Researcher: Much of this site consists of beta strands, where polar backbone groups lie beside oily side chains, and a binder has to compensate for any water it displaces. The target is the ATP synthase epsilon chain of an unclassified Boseongicola, and the binder is a nanobody, numbered sequentially.

Target: MPGTMQFDLVSPERSLASGQASSVLIPGADGDMVAMPDHAPVVTGLRPGIVAAEIDGGMLEFVVTGGFAQITTEGATVLADEALPKAEITSGFLDERIAAAKEGQEASTGATADETAKRVADLETLKGML

Starting nanobody: EVQLVESGGGLVQAGGSLRLSCAASGRTSGIIMMGWFRQAPGKERTFVARIIWKLGITYYADSVKGRFTISRDNAKNTVYLQMNSLKPEDTAIYYCAADAPVAGYYVEEYWGQGTQVTVSS

Backbone model:
């Protein structure tokens, strides 16, 4: 059958989803990408954003705050630092993460300062999308 | 439905080591993660260590990093927790947990009965 692959979304303390998906949108640190069956192997860091999996009869959507994704010919595993179903997200959740990221930005210098600024911007953009 | 059987608990002196085992049976082909939680008397159950079954990637609670090692045996559907440099505060019931999918992309968490670890000073 065309064209499903295993999709798993986990964080250190819980597994959030597991099953067959025809595609998975991944908010990669270097740009969004879509994993599909037989995709070339990739490991990518995650920026704060939405992981969206196309499943039979619908779409599963999760907010992630970072982590990485491993894509192989067998499927996609998203290893999130934190993840929640999109429907469970509150403005307080993101506000806390934005405040924490701004504290890290104020303490950072050099190349780390660029990374922390991007994190703040990505979190603020994610908040505007919700 | 996944059944989990722990073994390896016991009494050990501070500074000692124990190795816990947890064998999974039943519908094990869908296991996403396995690992260990612990519950000290009068406390909430807390995370200790987990391993992502397919990838072998491990996670540890800060309190056990460098002292505990989680590993797996693919052939036996078994996860291990090697506990070194044990401290009295490691005294707890240790529970094996496995995450596995159920219908509709939901994930269910299965638990063993627990094994007592007691660290004497």
């Amino acid at each position: 059958m065309p064209g499903t692959m295993q999709f798993d979304l986990v964080s250190p303390e819980r597994s959030l989803a597991s099953g067959q998906a025809s595609s998975v949108l991944i908010p990669g640190a270097d740009g969004d990408m879509v994993a599909m069956p037989d995709h070339a192997p990739v490991v990518t860091g995650l920026r704060p954003g939405i992981v969206a999996a196309e499943i039979d009869g619908g779409m599963l959507e999760f907010v992630v705050t970072g982590g990485f994704a491993q894509i192989t010919t067998e499927g996609a595993t998203v290893l999130a630092d934190e993840a929640l179903p999109k429907a469970e997200i509150t403005s307080g959740f993101l506000d806390e993460r934005i405040a924490a990221a701004k504290e890290g930005q104020e303490a950072s210098t050099g190349a780390t300062a660029d990374e922390t600024a991007k994190r703040v911007a990505d979190l603020e953009t994610l908040k505007g999308m919700l | 439905e996944v059944q989990l059987v722990e073994s390896g608990g016991g009494l050990v002196q501070a500074g000692g080591s124990l190795r816990l085992s947890c064998a999974a049976s039943g519908r094990t082909s869908g296991i996403i993660m396995m690992g260990w939680f612990r519950q000290a008397p009068g406390k909430e159950r807390t995370f200790v260590a987990r391993i992502i079954w397919k990838l072998g990637i491990t996670y540890y609670a800060d309190s056990v990093k460098g002292r505990f090692t989680i590993s797996r045996d693919n052939a036996k559907n078994t996860v291990y927790l090697q506990m070194n440099s044990l401290k009295p505060e490691d005294t707890a019931i240790y529970y094996c947990a496995a995450d596995a999918p159920v219908a509709g992309y939901y994930v269910e968490e299965y638990w063993g009965q627990g094994t007592q670890v007691t660290v004497s000073s």

Modeller: All structures and binding changes here are computational predictions, not observations.

Researcher: Suppose the binder carries Leu55Gly+Tyr59His+Tyr105Leu. In CDR2, Leu55 touches target Thr77 and Tyr59 touches target Pro12. In CDR3, Tyr105 lies against target Gly19, Gln20, Ile55 and Leu60 and hydrogen-bonds to the Gln20 backbone. Would it be a poorer binder?

Modeller: Yes, a far poorer one is predicted, so the starting design remains the current lead. No reliable pose emerges. Each mutation shrinks a contacting side chain, but their effects cannot be separated.

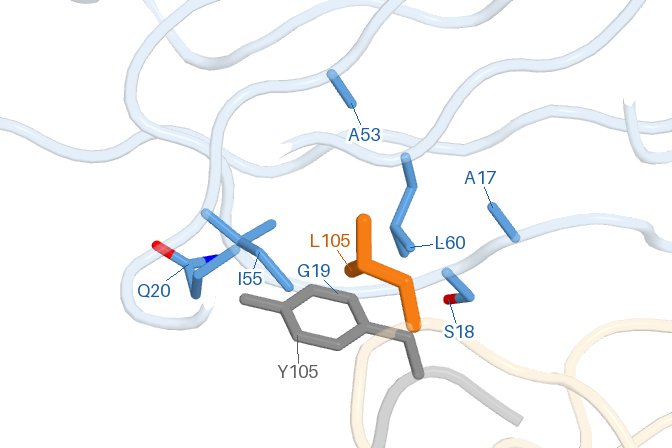
Tyr105Leu near target Gly19, Gln20, Ile55 and Leu60, with the old side chain gray, the new one orange and target residues blue. These views use one predicted model apiece and draw its polar contacts as dashes; some don't hold up in repeat predictions, and the text doesn't count them.

Researcher: Met33 in CDR1 rests on target Val10. Does Met33Ile weaken or strengthen binding?

Modeller: It weakens predicted binding and is dropped. The new contacts are uncertain. Isoleucine is still hydrophobic, but its bulk close to the backbone may fit less easily than flexible methionine.

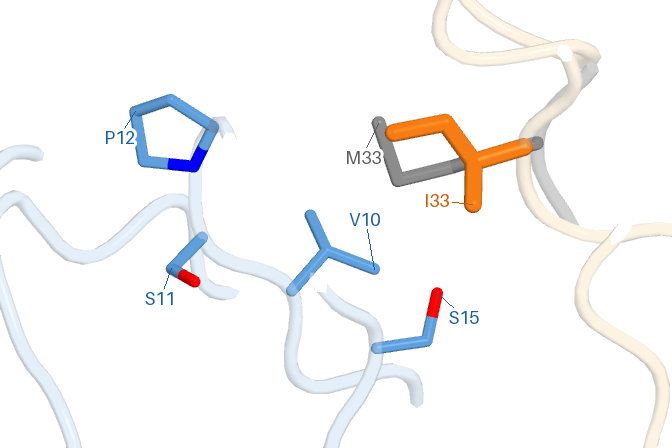
Met33Ile beside target Val10, Ser11, Pro12 and Ser15.

Researcher: Ile57 in CDR2 touches target Phe68. What is the binding consequence of Ile57Val?

Modeller: None to speak of, by prediction, so the current lead stays. Valine meets target Leu79 instead, perhaps trading one hydrophobic contact for a comparable one.

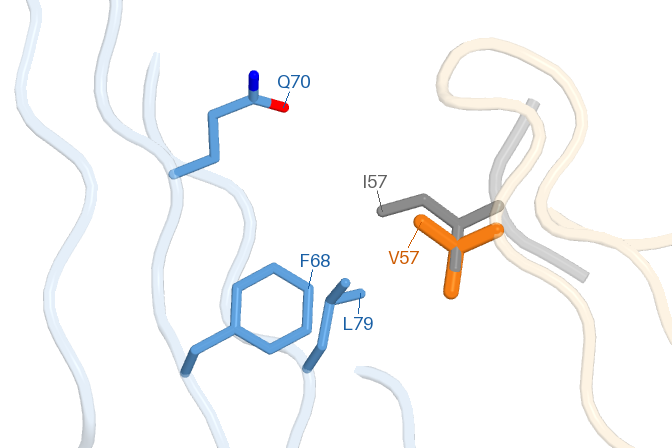
Ile57Val with target Phe68, Gln70 and Leu79.

Researcher: Pro101 in CDR3 only grazes target Ser18. Would Pro101Arg make a poorer binder?

Modeller: Yes, a much poorer one in the model, and proline stays. There is no dependable pose to explain it. Proline restricts the backbone, so it may help shape the loop despite touching little.

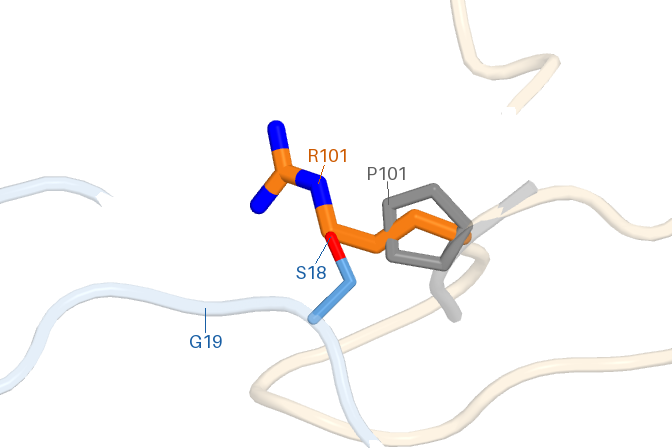
Pro101Arg near target Ser18 and Gly19.

Researcher: Tyr105 covers the patch around target Ile55 and Leu60 and bonds to the target's Gln20 backbone. Does Tyr105Phe weaken or strengthen binding?

Modeller: Neither; predicted binding is steady, and tyrosine is retained. Phenylalanine loses the hydrogen bond but covers the same patch and also touches target Phe7 and Ser18. That suggests the ring matters more than the hydroxyl here.

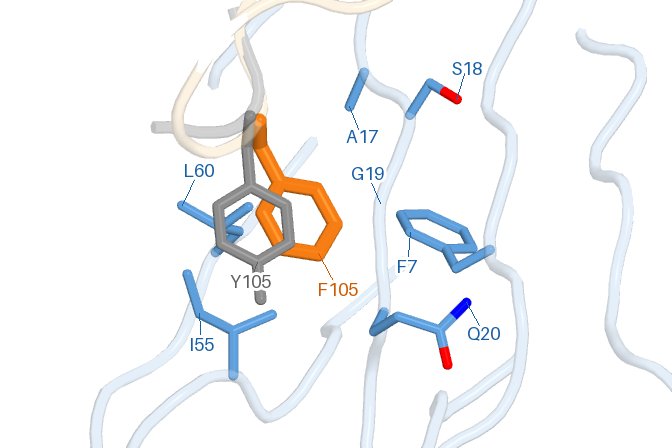
Tyr105Phe among target Phe7, Ser18, Gln20, Ile55 and Leu60.

Researcher: Tyr105Gln puts an amide in place of the ring on that patch. What word describes the consequence?

Modeller: Decline, predicted to be large, so it is set aside. The binder cannot be placed with confidence. Glutamine can form hydrogen bonds, but probably cannot replace a broad hydrophobic face.

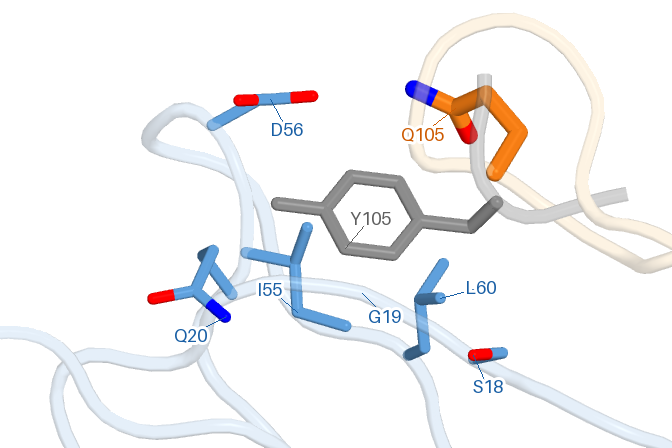
Tyr105Gln with target Gln20, Ile55, Asp56 and Leu60.

Researcher: Suppose Ile57Val+Pro101Arg+Tyr106Glu is present. Ile57 meets target Phe68, Pro101 brushes target Ser18, and Tyr106 in CDR3 has no lasting target contact. Is the binder poorer?

Modeller: Yes, the model makes it plainly poorer, and nothing carries forward. The drop is smaller than with Pro101Arg alone, but without a trustworthy pose the contacts cannot say why.

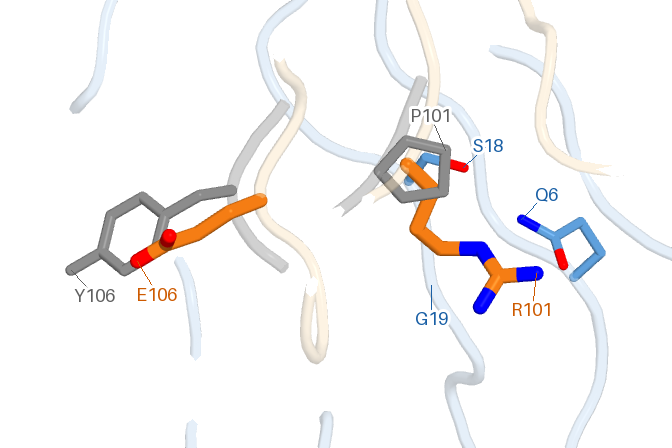
Pro101Arg+Tyr106Glu near target Gln6, Ser18 and Gly19.

Researcher: Back at the ring lying on target Gly19, Gln20, Ile55 and Leu60, does Tyr105Arg weaken or strengthen binding?

Modeller: It greatly weakens modelled binding, and the current lead stands. No clear pose results. Arginine is large and has a flat tip, but its charge likely suits this partly oily surface poorly.

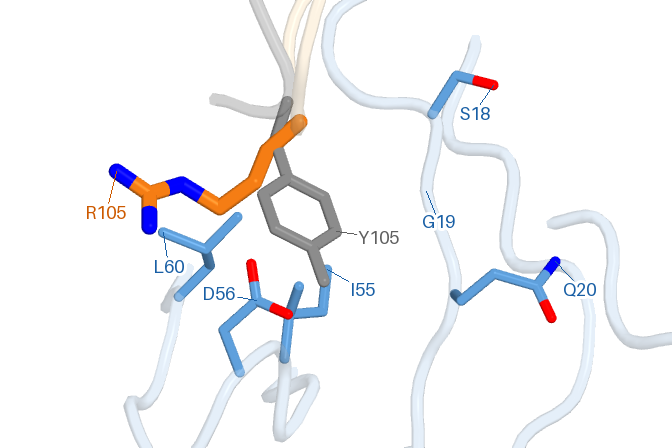
Tyr105Arg beside target Gln20, Ile55, Asp56 and Leu60.

Researcher: Ile57 contacts target Phe68, Tyr105 covers its patch, and Val107 in CDR3 sits against target Ser15 and Ala17. Sum up Ile57Phe+Tyr105Lys+Val107Thr.

Modeller: Decline, a steep one by prediction, so none is kept. The contacts are unresolved. Lysine fits the pattern of losses when binder position 105 is not aromatic, though the other mutations may contribute.

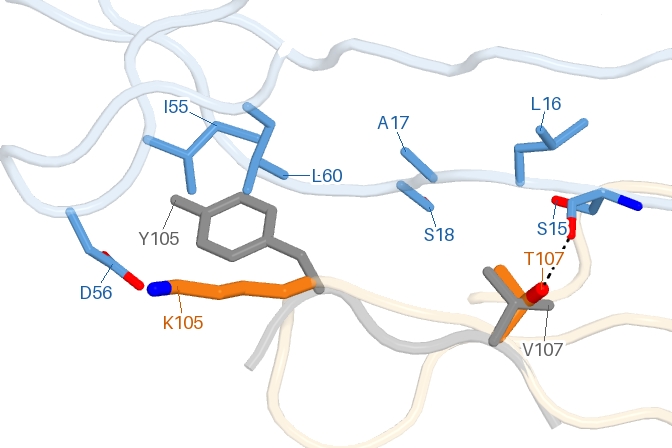
Tyr105Lys+Val107Thr with target Ser15, Ala17, Ile55 and Leu60.

Researcher: Met33 touches target Val10, Pro101 skims target Ser18, and Val107 meets target Ser15 and Ala17. Would Met33Pro+Pro101Phe+Val107Glu give a poorer binder?

Modeller: Yes, a far poorer one is expected, and it is discarded. No convincing pose appears. Adding or removing proline could reshape either loop, and glutamate brings charge to a packed position, but no cause is isolated.

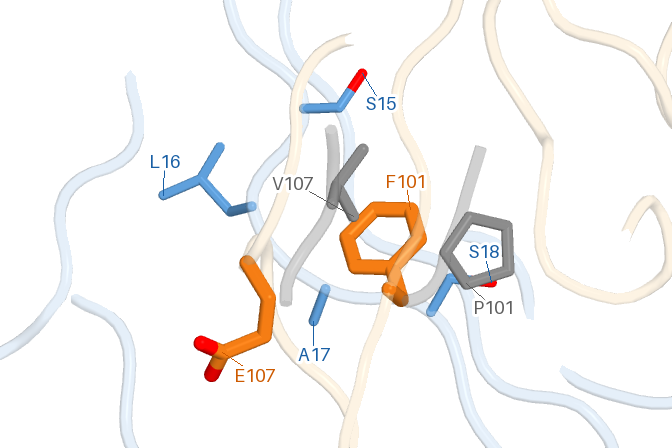
Pro101Phe+Val107Glu along target Ser15, Leu16, Ala17 and Ser18.

Researcher: Ile52 in CDR2 leans on target Leu79. Does Ile52Val weaken or strengthen binding?

Modeller: It greatly strengthens predicted binding and becomes the current lead. Valine still touches target Leu79, while binder Arg50 gains a hydrogen bond to the target's Pro12 backbone. Trimming a methyl group may let CDR2 settle more comfortably against the target.

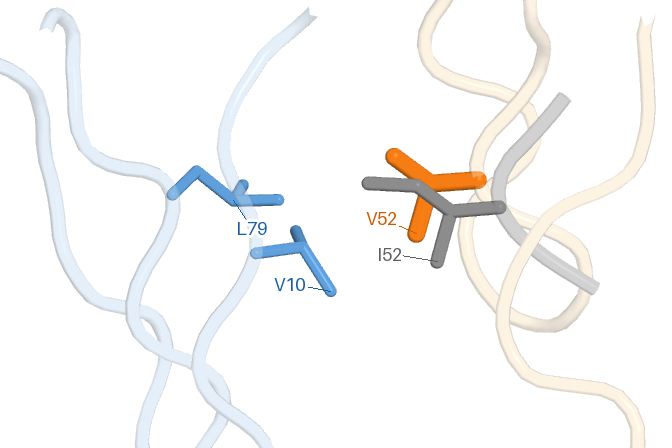
Ile52Val beside target Val10 and Leu79.

Researcher: In this lead, CDR1's Ile32 and CDR3's Pro101 rest on target Ser18, and Met33 on target Val10. What is the consequence of Ile32Val+Met33Ala+Pro101Arg?

Modeller: Decline, as computed, so the lead is unchanged. Val32 meets target Ser15, which Ala33 only grazes, and Arg101 hydrogen-bonds to target Ser18. Binder Arg50 swaps its backbone bond at target Glu13 for bonds at Ser11 and Arg14. Val52 loses target Leu79, and Ile57 moves there from target Phe68. The new bonds may not repay the altered packing and lost proline.

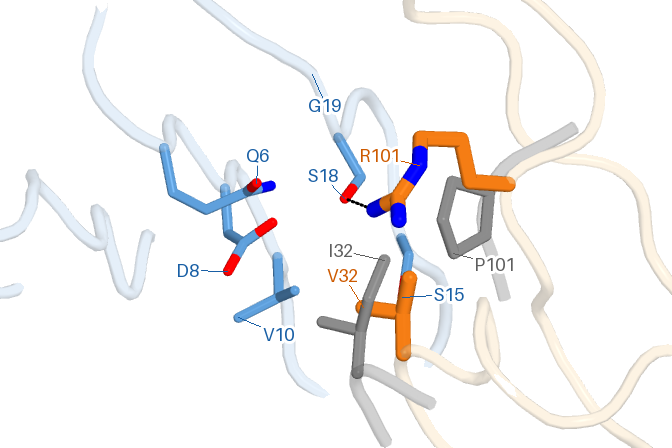
Ile32Val+Pro101Arg near target Val10, Ser15, Ser18 and Gly19.

Researcher: Suppose it is Ile32Val+Met33Ala+Ala100Val. Ile32 and Met33 again start on target Ser18 and Val10, while Ala100 in CDR3 has no consistent target contact. Is that a poorer binder?

Modeller: No, a better one is predicted, and it becomes the current lead. Val32 touches target Ser15, Ala33 brushes it, and Arg50 makes the same swap, but Val52 keeps target Leu79. Val100 has no stable contact, so any effect is probably indirect. Smaller CDR1 residues may give Arg50 room. The contrast with the previous round could reflect keeping Pro101, adding Val100, or both.

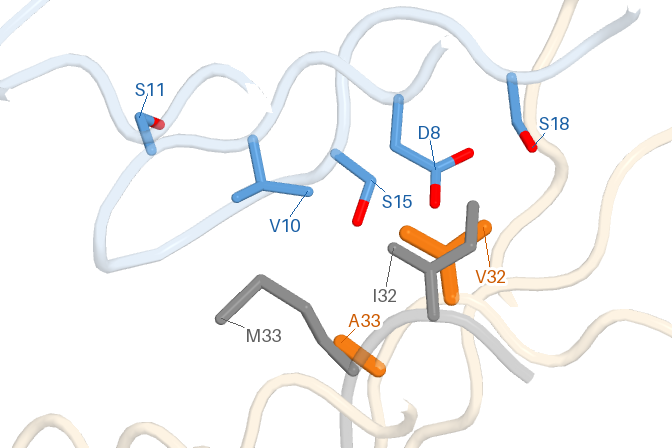
Ile32Val+Met33Ala with target Val10, Ser11, Ser15 and Ser18.

Researcher: Val52 now touches target Leu79, Tyr59 touches target Pro12, and Tyr106 has no regular partner on the target. Does Val52Ile+Tyr59Trp+Tyr106Leu weaken or strengthen binding?

Modeller: It weakens computed binding and is not adopted. Ile52 meets target Val10, Trp59 spreads over target Val10, Ser11, Pro12 and Leu79, and Leu106 remains unengaged. Broader contact need not mean better fit. Undoing the favorable valine is a plausible cause, though not isolated here.

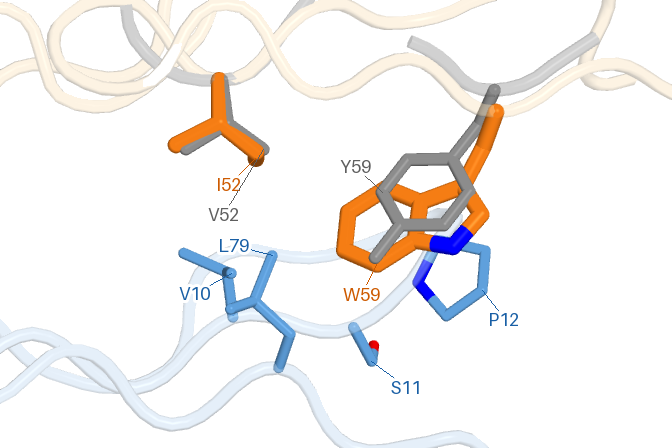
Val52Ile+Tyr59Trp beside target Val10, Ser11, Pro12 and Leu79.

Researcher: Ile57 now rests on target Leu79 and Tyr59 on target Pro12. Tyr105 covers its patch and bonds to the backbones of target Ser18, Gln20 and Asp56. Describe Ile57Leu+Tyr59Arg+Tyr105Phe.

Modeller: Decline, a large one in the model, so the lead holds. Leu57 keeps target Leu79, and Arg59 keeps target Pro12 while adding a salt bridge to target Asp81. Binder Phe37 and Arg50 gain packing against target Glu13 and Pro12, respectively. Phe105 retains the patch and its main-chain bond to target Ser18 but loses the other bonds. These contacts do not readily explain so large a drop, since phenylalanine was tolerated earlier. Stripping water from Arg59 may be costly, or the Tyr105 hydroxyl may matter more now.

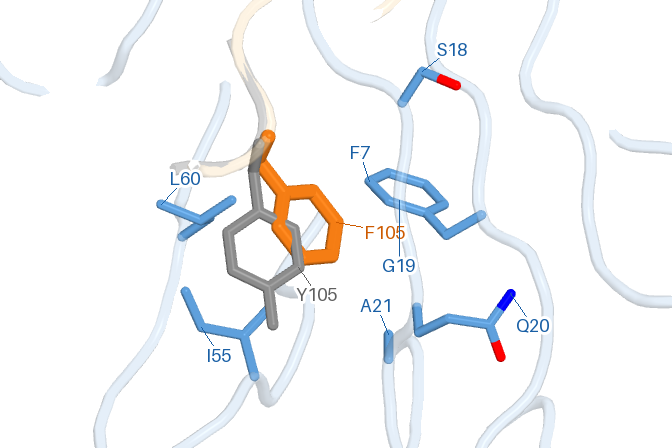
Tyr105Phe among target Ser18, Gly19, Gln20, Ile55 and Leu60.

Researcher: Arg50 in CDR2 bonds to target Ser15 and the backbones of target Ser11, Pro12 and Arg14. Tyr105 occupies its patch, and Val107 touches target Ser15, Ala17 and Ser18. Would Arg50Val+Tyr105Arg+Val107Tyr make a poorer binder?

Modeller: Yes, far poorer by prediction, and it is not kept. The pose is uncertain. Valine cannot supply arginine's side-chain hydrogen bonds, the ring at 105 is gone, and Tyr107 may crowd the strand. Any of these could contribute.

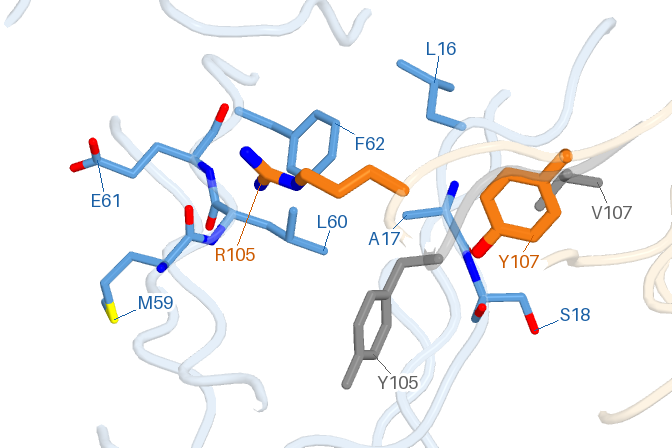
Tyr105Arg+Val107Tyr laid onto the earlier design's pose, near target Leu16, Ala17, Ser18 and Leu60.

Researcher: Which design comes out best overall?

Modeller: The one carrying Ile32Val+Met33Ala+Ile52Val+Ala100Val. It is predicted to bind far better than the start, with moderate confidence in its interface.

Its sequence: EVQLVESGGGLVQAGGSLRLSCAASGRTSGIVAMGWFRQAPGKERTFVARIVWKLGITYYADSVKGRFTISRDNAKNTVYLQMNSLKPEDTAIYYCAADVPVAGYYVEEYWGQGTQVTVSS

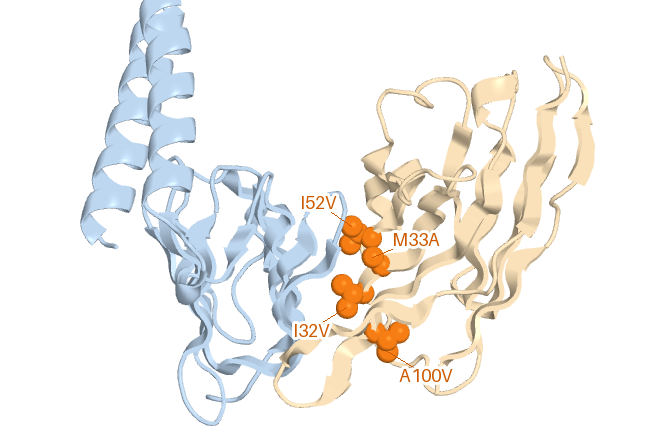
The whole final complex, with the target pale blue, the binder pale orange and side chains that differ from the start as orange spheres.

Researcher: What does this target want from a binder?

Modeller: The predictions favor an aromatic ring at binder position 105, over target Gly19, Gln20, Ile55 and Leu60, with tyrosine the safer choice. In the favored design, binder Arg50 donates hydrogen bonds to the target backbone around Pro12, and binder Asp99 bonds to target Ser15, though neither is varied alone. Around them, Phe47 meets target Glu13, Tyr59 covers target Pro12, Leu55 touches target Gln70 and Thr77, and Val107 lies by target Ala17.

They also favor modest hydrophobic side chains on the binder: valine at 52 against target Leu79, isoleucine or valine at 57, and Val32, Ala33 and Val100 as a set. They argue against replacing Pro101 with arginine, putting isoleucine at 33, or exchanging the ring at 105 for a flexible polar or charged chain.